The target was profilin-3 from Dictyostelium discoideum: MTWQAYIDTNLIGSGFISAQILSSADGSSWANSNGFSVSATEAQHILSCFKDSNKASAMGITINNVKNFVLKADDKSIYAKKDAGGVVLVKTNQTILVAVYNSNLQPGAAANACEALGDYLREQGF

The starting binder was an antibody Fv: VH: QITLKESGPTLVKPTQTLTLTCTFSGFSLSRAWMQVSWIRQPPGKALEWLASIDWNDDKYNNPSLKSRLTVTKDTSKNQVVLTMTNMDPVDTATYYCARSWVLADVGNAISVWGQGTLVTVSS VL: DIQMTQSPSSLSTSVGDRVTITCRASQGISSYLAWYQQKPGKAPKLLIYAASTLKSGVASRFSGSGSGTDFTFTISSLQPEDVATYFCQQTYSNLGTFGQGTKLEIK

Modelled complex:
Amino acid sequence: MTWQAYIDTNLIGSGFISAQILSSADGSSWANSNGFSVSATEAQHILSCFKDSNKASAMGITINNVKNFVLKADDKSIYAKKDAGGVVLVKTNQTILVAVYNSNLQPGAAANACEALGDYLREQGF
Amino acid sequence: QITLKESGPTLVKPTQTLTLTCTFSGFSLSRAWMQVSWIRQPPGKALEWLASIDWNDDKYNNPSLKSRLTVTKDTSKNQVVLTMTNMDPVDTATYYCARSWVLADVGNAISVWGQGTLVTVSS
Amino acid sequence: DIQMTQSPSSLSTSVGDRVTITCRASQGISSYLAWYQQKPGKAPKLLIYAASTLKSGVASRFSGSGSGTDFTFTISSLQPEDVATYFCQQTYSNLGTFGQGTKLEIK
Repeated sequence: MTWQAYIDTNLIGSGFISAQILSSADGSSWANSNGFSVSATEAQHILSCFKDSNKASAMGITINNVKNFVLKADDKSIYAKKDAGGVVLVKTNQTILVAVYNSNLQPGAAANACEALGDYLREQGF
Repeated sequence: QITLKESGPTLVKPTQTLTLTCTFSGFSLSRAWMQVSWIRQPPGKALEWLASIDWNDDKYNNPSLKSRLTVTKDTSKNQVVLTMTNMDPVDTATYYCARSWVLADVGNAISVWGQGTLVTVSS
Repeated sequence: DIQMTQSPSSLSTSVGDRVTITCRASQGISSYLAWYQQKPGKAPKLLIYAASTLKSGVASRFSGSGSGTDFTFTISSLQPEDVATYFCQQTYSNLGTFGQGTKLEIK
């Protein structure tokens, strides 16, 4: 499964502690790292934040009941932090990448890796 | 739009050093998993991978030519440079630069090629 | 070093026919295989990667299959614009190696 390889090798292999690929259409899961999945409520909130980035800034991004403070939000990317870790969200035409990091991965490196995967998927038509 | 263009001499004498520059646009070699490679094709013959350099500054040279090849990058100029020493008439070929996303399911498959530049090695 | 053996070296067939080209790796490469089309005087163009994944914008008559060591490229119904040289590449190792190519012509 091609989607699982992106999770395991490119996201987890870059130092993310958890990752998931969601459908941008309905928030259903296409692949996820072992033992990690956002709830249905969290997925729907993420979808709504990409439709209205002011909602992201106002409400933050919650992942498995942990709220992250939004630093940047637009129609393609949302970066949010909690302490020395955080989450990078990247939306492509068909997917949303959810990538969680802790203090062992610098925020700039986290954004670079997740955005690069998003750029690749967009080039492939996803 | 992503483009890559090869530039440098088209005629080189035997024993001289060839320097080719790849100038690209539409992507950055600082972006994770980006790789730029040099590939050549002698007239009417198969493609041969020469060297590559990636976002992490990892370099890979064809072992049969390893001592002759140097690849470097200047990310701020969107350039990759190939240097190949001790040129010989058998090195006459079209030289391409090319871009790959080095991802788990893709490996180093080449997504975009430059137009190529013919380099002739003769007296 | 991973050797790629491609066959046939040339093929002449008619518009509308099914075309099959094979590629064999000297060791297992999982599904890390790409197929390229090269028209005379032009740079190669990626058609298929990961053995069977069609690159965006490539016509659906092109397909690929296989894993491990044996791989097949197929054109379901040959069109006049498909006259070209086709070749495979293993994308498994840090430096890919290419097959020698198959020159496809129309009778």

The site was a helical surface formed by the target's N-terminal and C-terminal segments. CDR-H1 lay along target N112 to D119, with heavy R31 forming a salt bridge to D119. In CDR-H3, heavy R99 paired with target E123, and heavy W101 rested across target A116, D119, Y120 and E123. Light Y49 hydrogen-bonded to target Q124.

All structures and outcomes described here were predicted, and none came from measurement. Residues are numbered sequentially along each chain.

## Mutant 1: heavy 105

Heavy D105->Y was expected to enhance affinity, and this mutant became the parent, the design on which further substitutions were made. The CDR-H3 aspartate had only grazed target T2 and Y6, and the tyrosine found no lasting partner, so the contacts did not explain the gain.

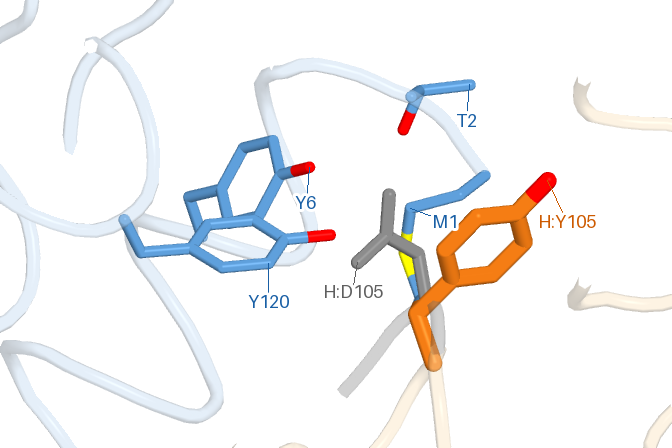
Heavy D105->Y near target M1, T2, Y6 and Y120, with the old side chain gray, the new one orange and target residues blue. In every panel, a dashed line is a polar contact in that particular model; the text follows the consensus of the predictions, so the two can differ.

## Mutant 2: heavy 33, 103 and 106

With heavy W33->F, L103->M and V106->A, predicted binding was greatly improved, and all three were carried forward. In CDR-H1, the smaller phenylalanine stayed against target N10, A113 and A116 but gave up L117. The methionine in CDR-H3 reached L117 while keeping the leucine's contacts with target N10 and Y120. The alanine largely withdrew from target Y120, where the valine had rested.

Nearby, heavy A32 met target A113, heavy A104 met target Y6, and heavy V102 gained a backbone hydrogen bond to target N10, although light Y49 lost target Y120 and Q124. A smaller ring and a flexible methionine may have let both loops settle closer, but no substitution could be credited alone.

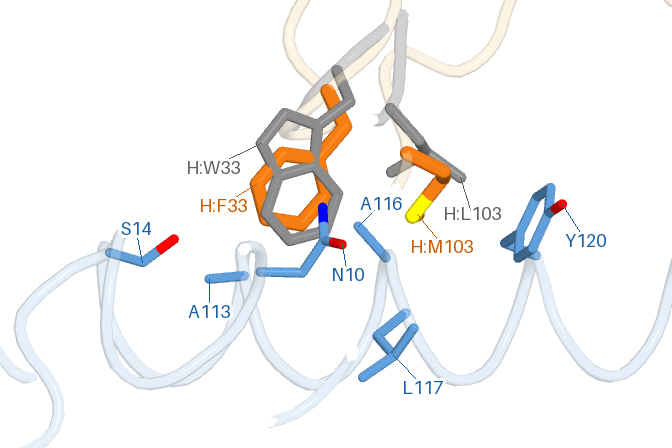
Heavy W33->F and L103->M among target N10, A113, A116, L117 and Y120.

## Mutant 3: heavy 33 and 105

The reversions heavy F33->W and Y105->D ranked slightly worse and were not kept. Tryptophan regained target L117, but heavy A32 lost target A113, and heavy V102 and M103 lost their contacts with target N10, as though the larger ring propped the loops away. At heavy 105, the tyrosine had by now formed hydrogen bonds to target T2 and the A5 backbone, whereas the aspartate bonded to target Y6 and Y120.

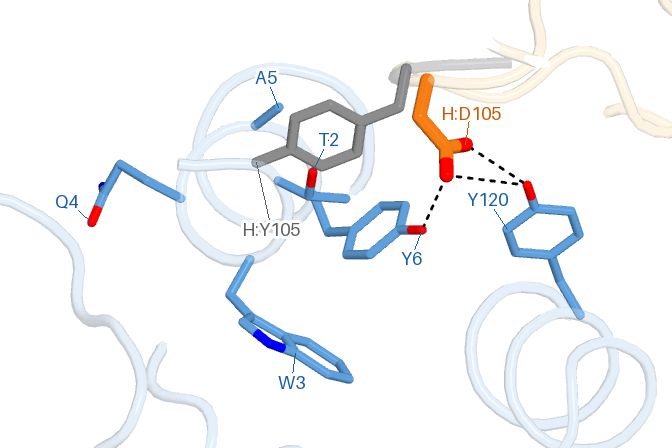
Heavy Y105->D beside target T2, A5, Y6 and Y120.

## Mutant 4: heavy 105 and light 53

Heavy Y105->D with light T53->S was computed to be slightly favorable, giving a new parent. The aspartate again exchanged the tyrosine's bonds to target T2 and A5 for bonds to Y6 and Y120, whose hydroxyls are natural partners for a carboxylate. Light 53, in CDR-L2, stayed clear of the target as either residue. Comparison with mutant 3 suggested that tryptophan had been the liability there, though the light substitution left some doubt.

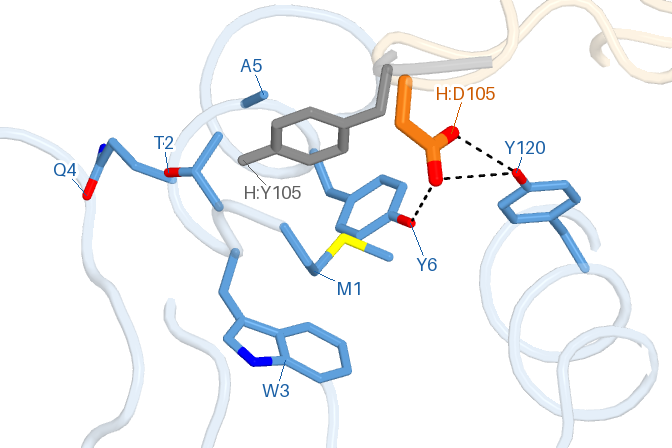
Heavy Y105->D with target M1 through Y6 and Y120.

## Mutant 5: heavy 30, 56 and 102

The predicted effect of heavy S30->T, N56->R and V102->L was positive, and all three entered the parent. Heavy 30 and 102 kept their backbone hydrogen bonds to target N112 and N10, respectively, while heavy 56 in CDR-H2 had no stable contact before or after. The new side chains may have steadied the loops, but the contacts offered no explanation.

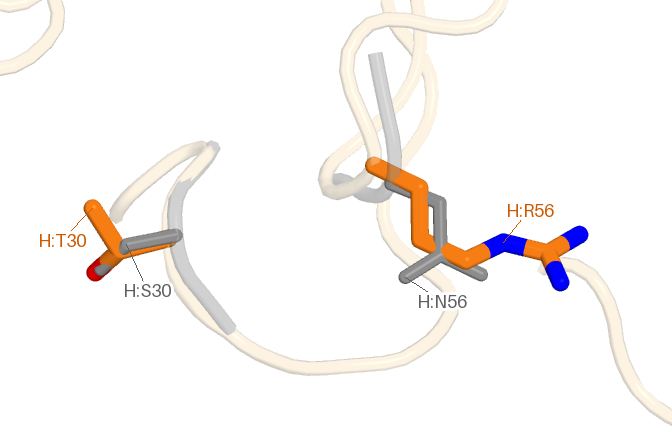
Heavy S30->T and N56->R, with no target residue near enough to draw.

## Mutant 6: heavy 54, 56 and 106

Heavy D54->Y, R56->K and A106->S together ranked slightly worse, so the parent stood. Neither CDR-H2 position engaged the target in either form. The serine sat more firmly against target Y120 than the alanine had, and light Y49 gained packing against target Q124. These added contacts left the small decline unexplained.

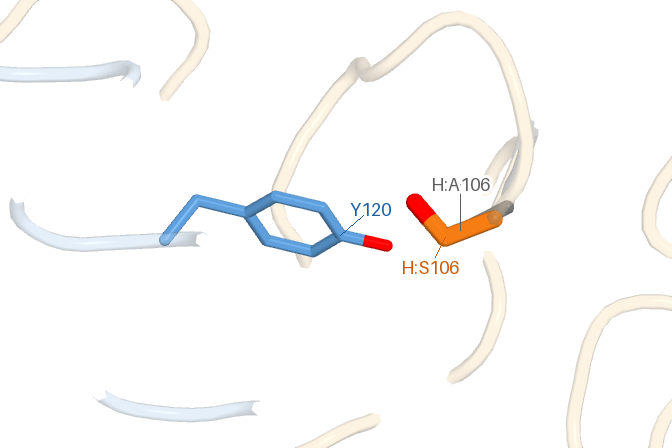
Heavy A106->S next to target Y120.

## Mutant 7: heavy 99

On its own, heavy R99->Y was expected to reduce affinity, and it was dropped. The salt bridge to target E123 vanished, and the neutral ring put nothing in its place. Heavy W101 also shifted from target A116 and D119 toward Q124, and heavy R31 lost its hydrogen bond to target N112. The arginine therefore seemed both to complement an acidic residue and to hold neighboring contacts in register.

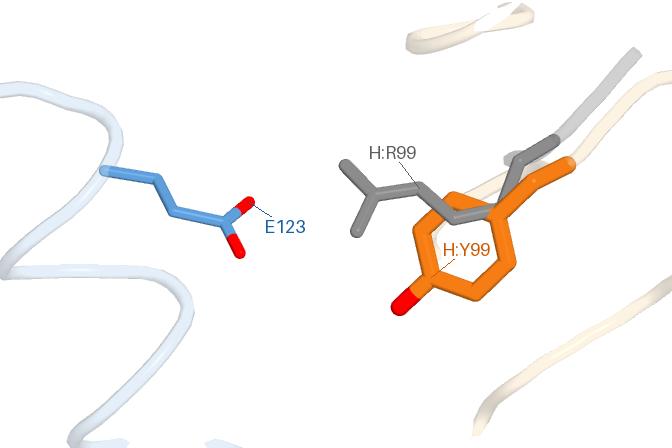
Heavy R99->Y with target E123.

## Mutant 8: heavy 35 and 110, light 95

The combination of heavy Q35->G, heavy I110->V and light L95->V was computed to be unfavorable and was set aside. None of these positions touched the target consistently, before or after. Even so, heavy W101 lost target A116 and D119 and its hydrogen bond to E123, moving toward Q124. New contacts from heavy M103 to target Y6 and light Y32 to target M1 did not compensate. Each substitution shortened a side chain, which may have removed support beneath the loops.

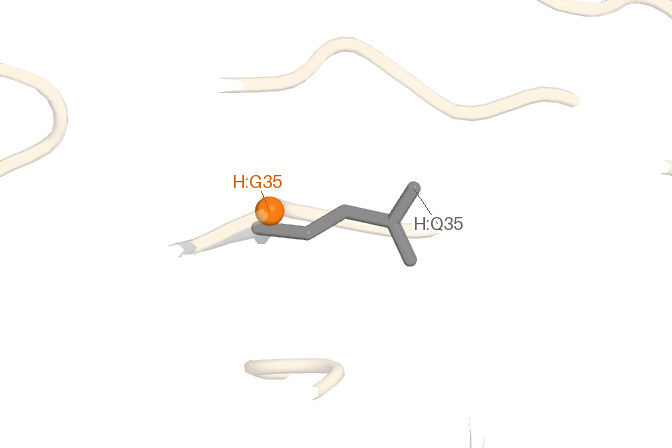
Heavy Q35->G, with no target residue within drawing distance.

## Mutant 9: heavy 104 and 105, light 49

With heavy A104->Q, heavy D105->V and light Y49->I, predicted binding was sharply reduced, and the parent was retained. The alanine had fitted against target A5, Y6 and T9, with a backbone hydrogen bond to N10. Glutamine kept only T9, perhaps for lack of room. Valine could not reproduce the aspartate's hydrogen bonds to target Y6 and Y120, nor isoleucine the bond from light Y49 to target Q124. Heavy L102 also lost its backbone bond to target N10, so the damage could not be assigned to one position.

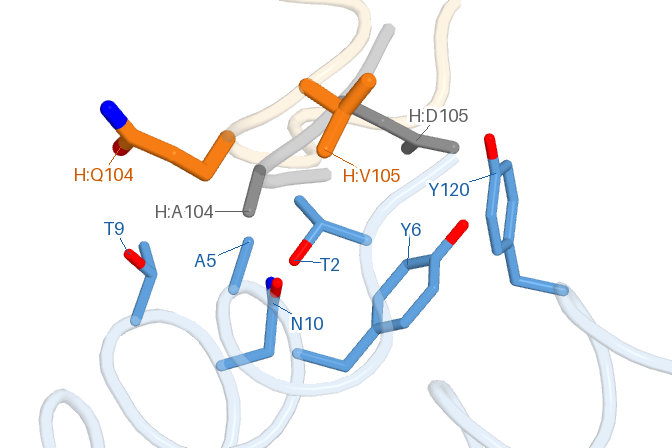
Heavy A104->Q and D105->V with target T2, A5, Y6, T9, N10 and Y120.

## Mutant 10: heavy 33, 101 and 103

Heavy F33->I, W101->M and M103->Y ranked far worse and were discarded. The complex could not be modelled with confidence, so the new contacts were unknown. In the parent, these side chains had covered the largely nonpolar strip of target A113, A116, L117 and Y120. Removing two rings and adding one elsewhere plausibly spoiled that fit.

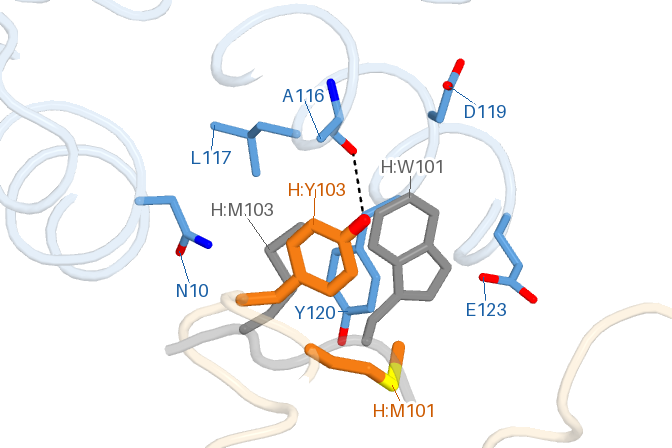
Heavy M103->Y and W101->M with target N10, A116, L117, D119, Y120 and E123.

## Mutant 11: heavy 56, light 55 and 95

Heavy R56->N, light K55->Q and light L95->I left predicted binding essentially unchanged, and the parent stayed. Heavy 56 and light 95 remained off the interface. At light 55, the lysine had brushed target E123 and Q124, and the glutamine skimmed only Q124. Light Y32 and Y49 gained packing against target M1 and Q124, respectively, to no evident benefit.

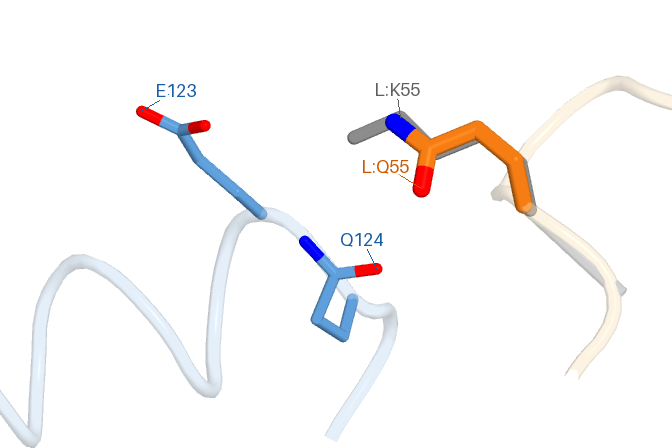
Light K55->Q near target E123 and Q124.

## Mutant 12: heavy 31, 103 and 105

For heavy R31->Y, M103->I and D105->I, the predicted effect was strongly negative, and none was kept. Tyrosine hydrogen-bonded to target D119 and the E115 backbone, but lacked the arginine's salt bridge and its bond to target N112. The branched heavy I103 held target Y120 but traded N10 and L117 for Y6, while heavy I105 gave up the hydrogen bonds to target Y6 and Y120. The disturbance apparently spread, since heavy R99 and W101 both lost their polar links to target E123.

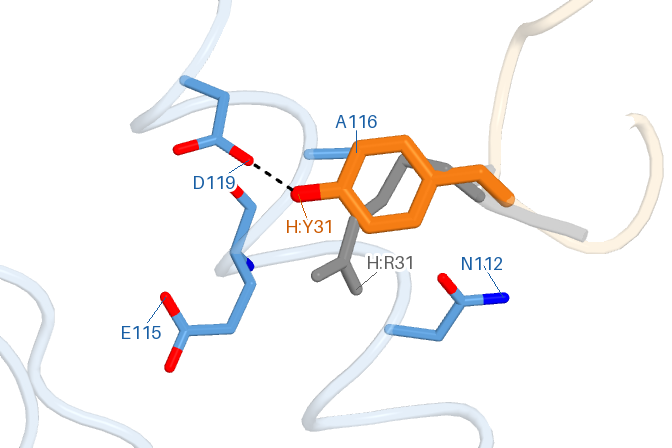
Heavy R31->Y with target N112, E115, A116 and D119.

## Mutant 13: heavy 32, 99 and 101

Together, heavy A32->Y, R99->K and W101->D were expected to reduce affinity greatly, and they were rejected. No reliable placement on the target emerged, leaving only the parent's contacts to reason from. Tyrosine may have been too large for the alanine's place against target N112 and A113. Aspartate would have replaced a broad ring with a negative charge beside target D119 and E123.

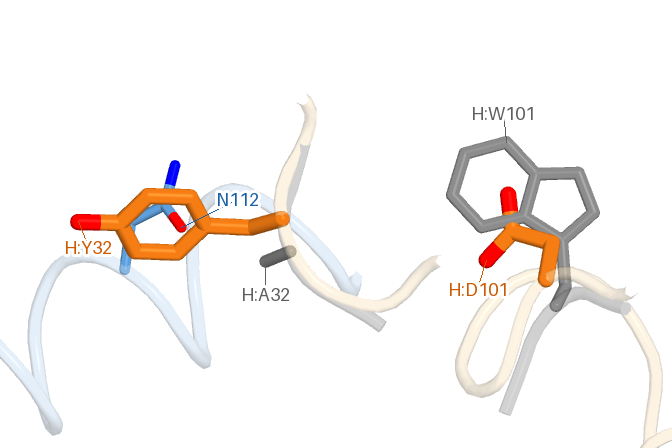
Heavy W101->D and A32->Y with target N112, the old binder laid onto the new pose.

## Mutant 14: heavy 31 and 101

Heavy R31->V with W101->I was computed to be unfavorable, leaving the parent in place. Valine only grazed target N112 and A116 and could not form the salt bridge to D119. Isoleucine retained just target Y120 from the tryptophan's wide footprint. The salt bridge between heavy R99 and target E123 also disappeared, again suggesting that these neighboring contacts depended on one another.

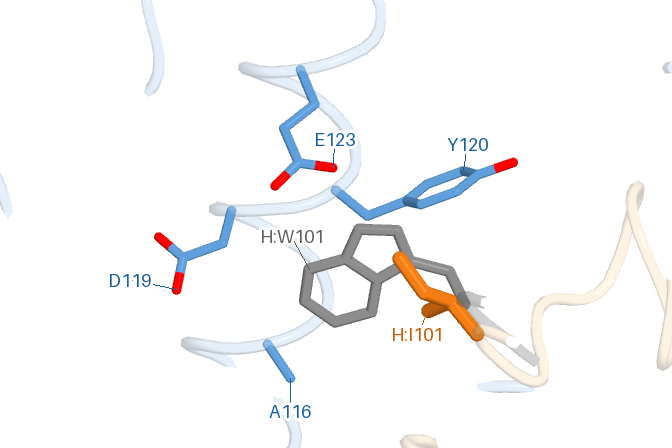
Heavy W101->I with target A116, D119, Y120 and E123.

## What the predictions favored

The best design was mutant 5: VH: QITLKESGPTLVKPTQTLTLTCTFSGFSLTRAFMQVSWIRQPPGKALEWLASIDWRDDKYNNPSLKSRLTVTKDTSKNQVVLTMTNMDPVDTATYYCARSWLMADAGNAISVWGQGTLVTVSS VL: DIQMTQSPSSLSTSVGDRVTITCRASQGISSYLAWYQQKPGKAPKLLIYAASSLKSGVASRFSGSGSGTDFTFTISSLQPEDVATYFCQQTYSNLGTFGQGTKLEIK

It ranked far better than the start and had a confidently predicted interface. It carried heavy S30->T, W33->F, N56->R, V102->L, L103->M and V106->A, plus light T53->S, with heavy 105 back at aspartate.

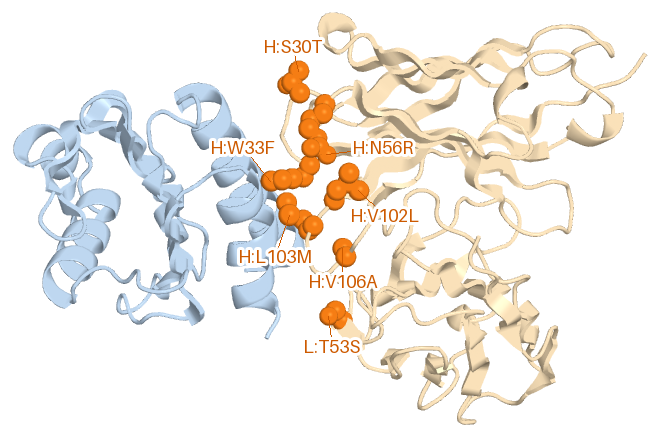
The final complex, with the target pale blue, the binder pale orange and side chains that differ from the start as orange spheres.

The predictions favored a nonpolar center of heavy F33, W101 and M103 over the target's C-terminal helix, flanked by arginines at heavy 31 and 99 facing target D119 and E123. Of these, only heavy R99 was tested alone. Alanines at heavy 32 and 104 appeared to allow the close approach needed for backbone hydrogen bonds to target N112 and N10. Heavy 105 accepted aspartate or tyrosine, depending on its surroundings, and light Y49 supplied a hydrogen bond to target Q124 at the rim.

The predictions disfavored mutants that removed either arginine, replaced heavy W101, enlarged those alanines, put a branched nonpolar residue at heavy 105, or trimmed several side chains behind the contact surface.